User: The target is a YdhG-like domain-containing protein from Pseudomonadota.

Target sequence: MQDEIIERLKILVLSVEPNAGFVEKYGGVIVESIAGQPKSQFCGVFAYTSHVSLEFTHGAQLDDPDEILEGRGKRRRHIKLVGLSDIVEKRCEDFLSQAYRLTGFKTVSSDQLLKPG

Starting minibinder: MESLRALLKKAEANENKAEKYAKIIIKRYGSIVRAFLKQRGLDPNDPLEAVKKMGGSEFIDELWSFVDNEEISDQ

Advisor: Every structure and outcome here is computed, and none has experimental confirmation.

User: The first design makes the binder replacements Ala35→Arg and Trp64→Tyr. Ala35 has no steady target contact, while Trp64, in helix 5, rests against target Arg72 and Gly73. Good idea or bad idea for binding?

Advisor: Good idea: predicted affinity rises, and both carry forward. Tyr64 keeps those contacts and adds a hydrogen bond to the backbone of target Arg72, while binder Glu62 now meets target Arg76. Arg35 makes no steady contact, so tyrosine is the likelier contributor, though neither is tested alone.

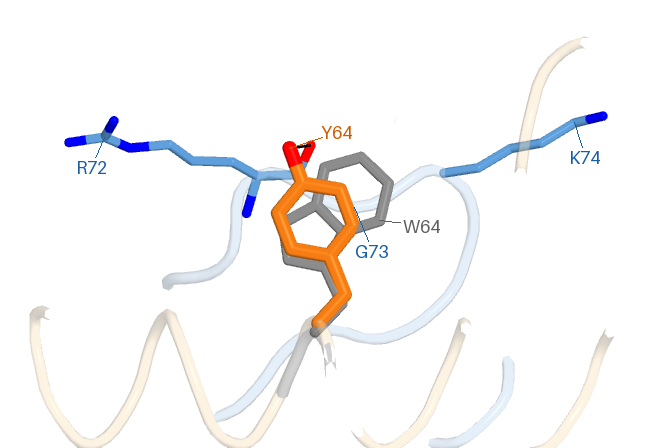
Trp64→Tyr beside target Arg72, Gly73 and Lys74, with the old side chain gray, the new one orange and the target's residues blue. Throughout, dashed lines are the polar contacts of just the one model drawn; only those that persist from model to model count as bonds in the text.

User: Next come Asp68→Tyr and Asn69→Phe, both in helix 5. Asp68 touches target Gly71 and hydrogen-bonds to the Arg72 backbone. Asn69 hydrogen-bonds to target His51, Ser53 and Glu55. Is affinity enhanced over the best design so far?

Advisor: No, predicted affinity is greatly diminished, and the binder has no reliable placement. Two bulky rings probably suit this polar patch poorly, and phenylalanine cannot supply asparagine's side-chain hydrogen bonds.

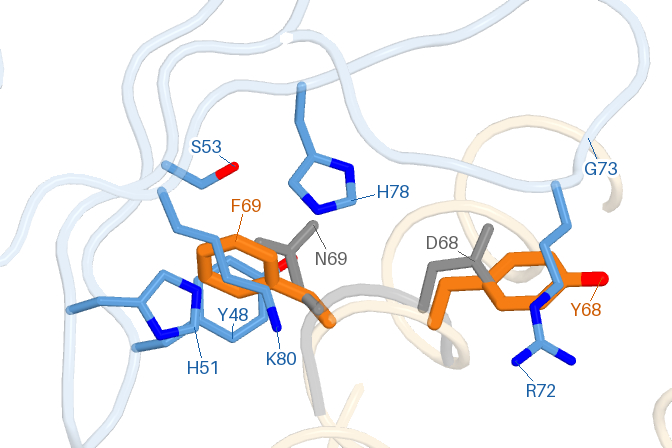
Asn69→Phe and Asp68→Tyr, overlaid on the earlier pose, near target His51, Ser53 and Arg72.

User: Glu12, in helix 1, lies against target Gly73 and Lys74 and bonds to the Lys74 backbone. Asn69 has its polar network. Do Glu12→Tyr and Asn69→Gln sacrifice binding strength?

Advisor: Yes, a great deal in the prediction. Tyr12 only grazes that loop. Gln69 still bonds to target His51, Ser53 and Glu55, but loses the backbone bond to Lys80, and binder Asp61 loses its salt bridge to target Arg75. The longer amide may shift helix 5, though Tyr12 could also be responsible.

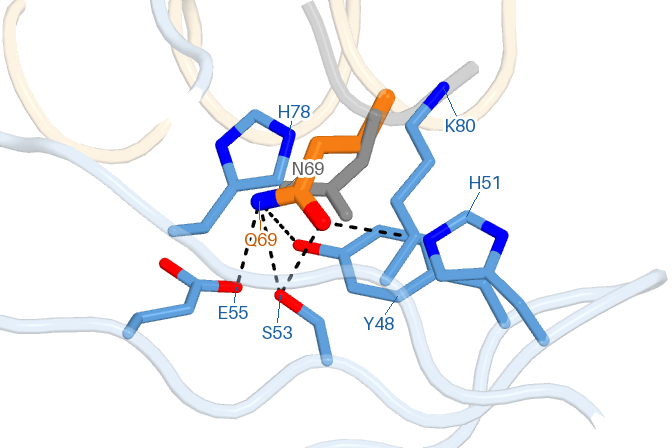
Asn69→Gln among target Tyr48, His51, Ser53, Glu55, His78 and Lys80.

User: Gln39, in helix 3, touches target Tyr48 and bonds to the Ala47 backbone. Asn69 bonds to target Glu55 and its neighbors. What's the verdict on Gln39→Lys with Asn69→Glu?

Advisor: Unfavorable: much weaker predicted binding, with no trustworthy pose. Both neutral amides become charged, and Glu69 would face the target's negative Glu55, a plausible source of repulsion.

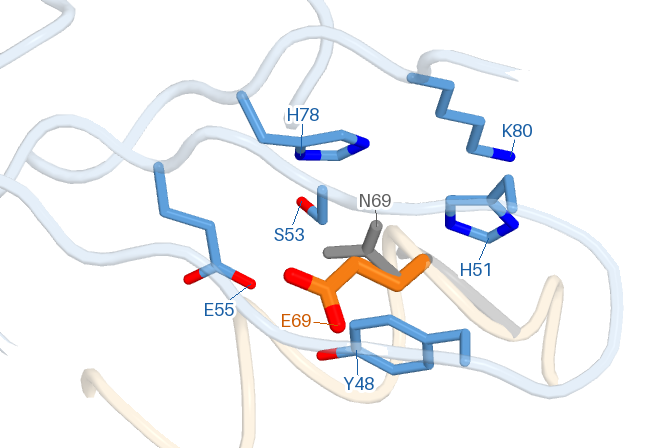
Asn69→Glu, overlaid on the earlier pose, near target His51, Ser53 and Glu55.

User: Glu12 and Asp68 bond to the backbone of target Lys74 and Arg72, respectively. Are Glu12→Arg and Asp68→Phe a good or bad idea?

Advisor: Bad idea: predicted binding drops sharply, and the complex cannot be modelled confidently. This target loop is rich in arginine and lysine, so removing two acids while adding a positive charge probably works against it.

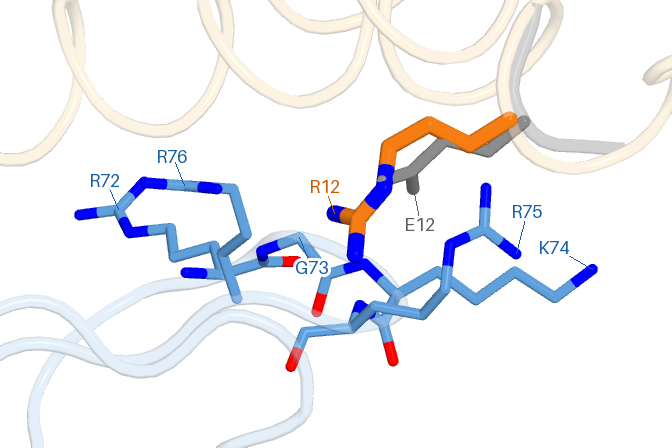
Glu12→Arg, overlaid on the earlier pose, beside the target loop from Arg72 to Arg76.

User: Met1 has no steady target contact, and Glu62, in helix 5, touches target Arg76. Do Met1→His and Glu62→His enhance affinity?

Advisor: Yes, predicted affinity is enhanced, and this becomes the best design so far. His1 makes no steady contact, while His62 settles against target Phe46. Binder Ser65 gains a hydrogen bond to target Arg76, and binder Glu70 bonds to target Thr49, although some salt bridges elsewhere disappear. A ring may suit the aromatic surface near position 62, but the pair shares the credit.

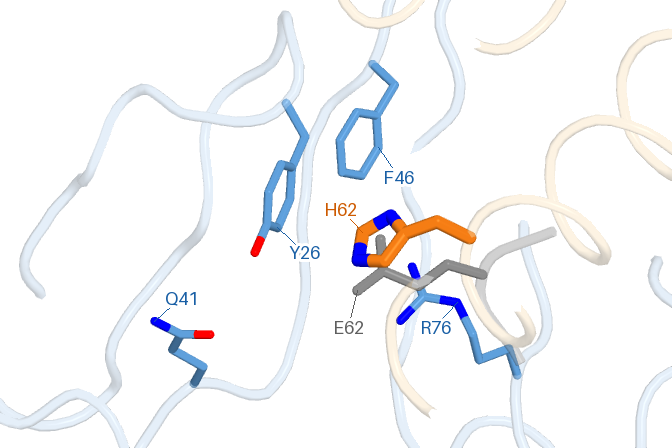
Glu62→His near target Tyr26, Gln41, Phe46 and Arg76.

User: Ser65, in helix 5, hydrogen-bonds to target Glu55 and Arg76, and Asn69 also bonds to that glutamate. Do Ser65→Asp and Asn69→Glu sacrifice strength?

Advisor: Yes, predicted strength falls. Asp65 forms a salt bridge with target Arg76, and Glu69 retains bonds to target His51 and Ser53. However, both acids sit near target Glu55 and neither bonds to it, so repulsion likely outweighs the new bridge.

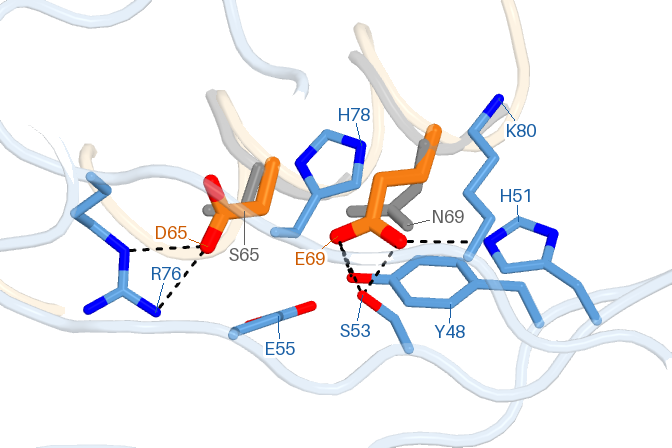
Asn69→Glu and Ser65→Asp around target His51, Ser53, Glu55 and Arg76.

User: What's the verdict on Asp68→His with Asn69→Phe? The original residues bond to the target's Arg72 backbone and to its His51, Ser53 and Glu55, respectively.

Advisor: Unfavorable: far weaker in the prediction, with no dependable binding position. Using a smaller, polar ring at 68 does not rescue the Phe69 design, which again suggests that these positions need compact hydrogen-bonding groups.

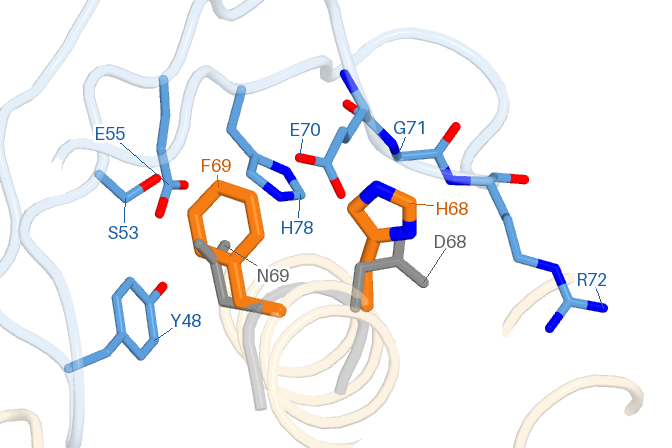
Asn69→Phe and Asp68→His, overlaid on the earlier pose, near target Ser53, Glu55, Gly71 and Arg72.

User: Asp68 lies against target Gly71 and Arg72. Glu70, at the end of helix 5, touches target Tyr48 and bonds to Thr49. Asp68→Glu with Glu70→Val: good or bad idea?

Advisor: Bad idea; modelled binding drops steeply. Val70 keeps the contact with target Tyr48 but cannot bond to Thr49. Glu68 retains the backbone bond to target Arg72, yet binder Arg5 and Tyr64 lose their contacts with that arginine. The longer acid may displace the loop, though valine's share is unknown.

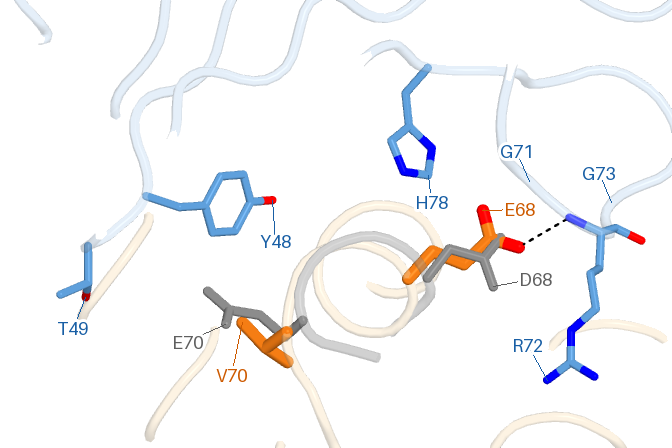
Asp68→Glu and Glu70→Val near target Tyr48, Thr49, Gly71 and Arg72.

User: Tyr64 rests on target Arg72 and Gly73 with a bond to the backbone, and Asn69 bonds to target His51, Ser53 and Glu55. Do Tyr64→Met and Asn69→Glu enhance affinity?

Advisor: No, computed affinity is much diminished. Met64 merely brushes target Gly73, and Glu69 again puts its charge beside target Glu55. Losing the ring and its hydroxyl probably compounds that mismatch.

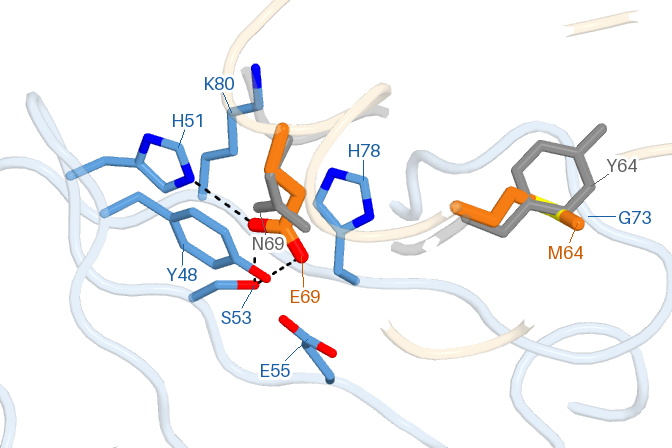
Asn69→Glu and Tyr64→Met near target His51, Ser53, Glu55 and Gly73.

User: Glu15, in a loop, forms a salt bridge with target Arg75. Arg40, in helix 3, touches target Tyr26 and Phe46 and bonds to Tyr48 and the Gly27 backbone. Do Glu15→Ala and Arg40→Lys sacrifice strength?

Advisor: No, predicted strength improves, and both carry forward. Ala15 has no steady contact, and Lys40 keeps only the contact with target Tyr26 and the backbone bond to Gly27. The contacts don't explain this gain.

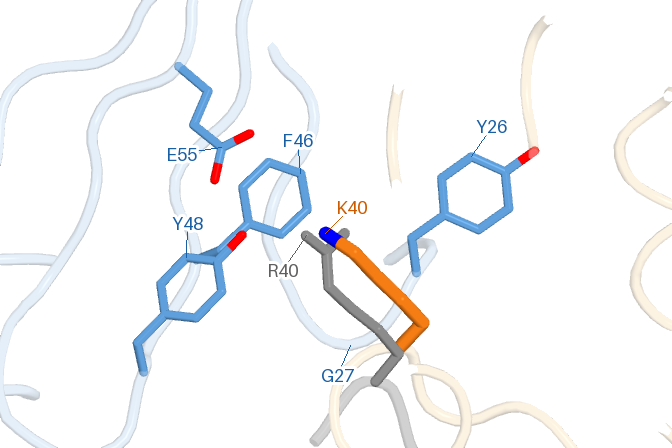
Arg40→Lys near target Tyr26, Gly27, Phe46 and Tyr48.

User: Phe66, in helix 5, and Glu70 both touch target Tyr48, and Glu70 bonds to target Thr49. What's the verdict on Phe66→Val with Glu70→Met?

Advisor: Indifferent: no real predicted change, so the best design so far stands. Both new side chains still touch target Tyr48, suggesting that nonpolar contact suffices there. The bonds to target Thr49 appear dispensable, which casts more suspicion on Glu68 in the earlier Val70 design.

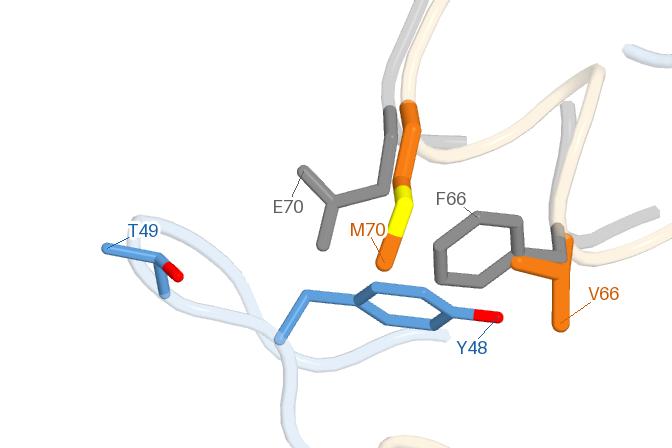
Glu70→Met and Phe66→Val beside target Tyr48 and Thr49.

User: Asp61, in helix 5, forms a salt bridge with target Arg75 and touches Arg76. Glu71, in the binder's tail, pairs with target Lys80. Are Asp61→Trp and Glu71→Gln a good or bad idea?

Advisor: Bad idea: predicted binding falls a long way. Trp61 still touches target Arg76 and Gln71 scarcely reaches Lys80, with both salt bridges gone. Binder Lys40, Glu58 and Tyr64 also lose hydrogen bonds. Lost charge pairing and tryptophan's bulk may both contribute.

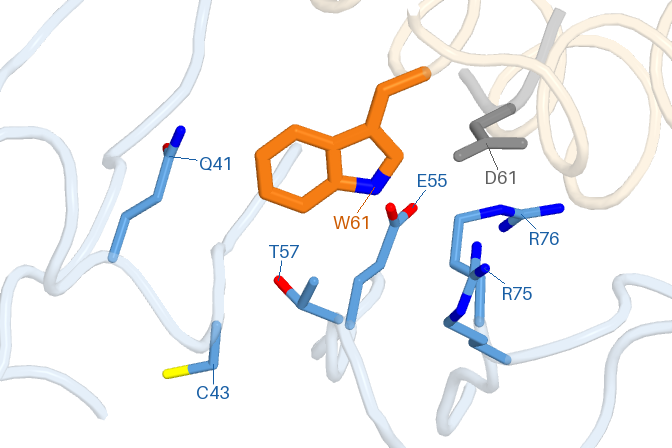
Asp61→Trp near target Glu55, Thr57, Arg75 and Arg76.

User: Glu12 bonds to the backbone of target Lys74, and Glu58, in helix 5, touches and hydrogen-bonds to target Tyr26. Do Glu12→Tyr and Glu58→Asp enhance affinity?

Advisor: No, it is expected to be greatly diminished. Tyr12 lies against target Gly73 and Lys74 without the hydrogen bond, and Asp58 has no steady contact, probably because it is too short. Either loss could matter.

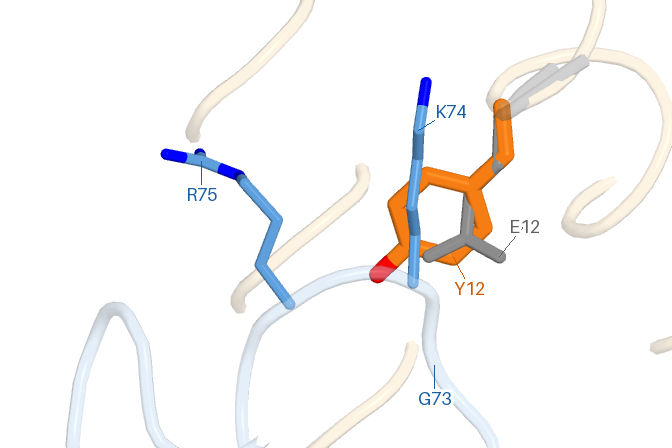
Glu12→Tyr beside target Gly73, Lys74 and Arg75.

User: Lys40 and His62 both touch target Tyr26 in the best design so far, and Lys40 bonds to the Gly27 backbone. Do Lys40→Arg and His62→Arg sacrifice strength?

Advisor: No, predicted strength is preserved, but the design is not adopted. Both arginines touch target Tyr26 and Phe46. Arg40 bonds to the backbone of target Tyr26 and Ala47, and Arg62 to target Tyr48 and Glu55. Binder Gln39 loses its bond to target Ala47, and binder Asp61 switches from target Arg75 to Arg76, so gains and losses may cancel.

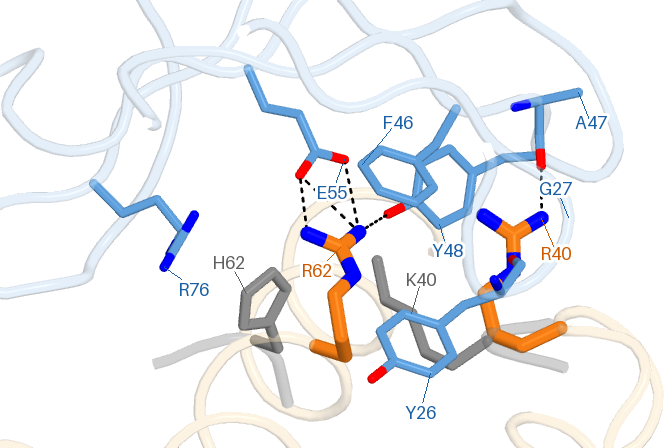
Lys40→Arg and His62→Arg among target Tyr26, Phe46, Ala47, Tyr48 and Glu55.

User: His62 touches target Tyr26, and Glu70 contacts target Tyr48 and Thr49. What's the verdict on His62→Trp with Glu70→Arg?

Advisor: Unfavorable: weaker predicted binding. Trp62 spreads across target Tyr26, Ile30, Phe46 and Arg76, but binder Glu58 loses its hold on Tyr26, and Arg70 makes no steady contact. The large ring may crowd out Glu58, or losing contact at 70 may be the cost.

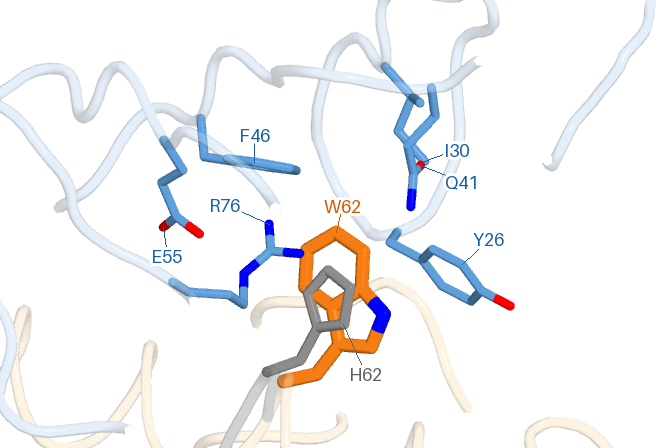
His62→Trp among target Tyr26, Ile30, Phe46 and Arg76.

User: Which design is best overall?

Advisor: The one carrying Met1→His, Glu15→Ala, Ala35→Arg, Arg40→Lys, Glu62→His and Trp64→Tyr. It is predicted to bind far better than the start, with a confidently modelled interface.

Final sequence: HESLRALLKKAEANANKAEKYAKIIIKRYGSIVRRFLKQKGLDPNDPLEAVKKMGGSEFIDHLYSFVDNEEISDQ

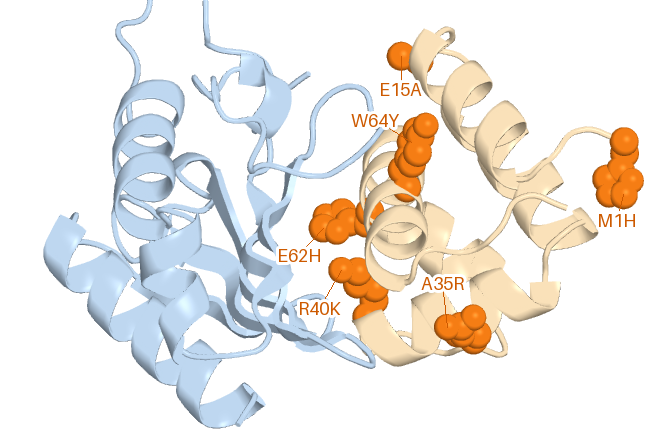
The final complex, with the target pale blue, the binder pale orange and the side chains that differ from the start as orange spheres.

User: What does this target want from a binder?

Advisor: The predictions favor an interface carried mainly by helix 5, though paired replacements leave each position's role an inference. They favor a short, neutral Asn69 bonding to target His51, Ser53 and Glu55, and a short, acidic Asp68 beside target Gly71 and Arg72. Every design changing either fares worse.

Along the target's basic loop, they favor binder Glu12, Asp61 and Tyr64, whose ring and hydroxyl suit the Arg72 backbone region. Binder Glu71 pairs with target Lys80, binder Glu58 has the length to reach target Tyr26, and binder Gln39 bonds to the target's Ala47 backbone.

There is more freedom around the target's aromatic residues. Lysine with histidine at binder positions 40 and 62 does about as well as two arginines, and Val66 with Met70 is tolerated against target Tyr48.

The predictions argue against acids at binder positions 65 and 69 near target Glu55, rings or longer side chains at 68 and 69, and giving up the acids at 12 and 61. Extra contacts from a bulky residue are no guarantee of better predicted binding.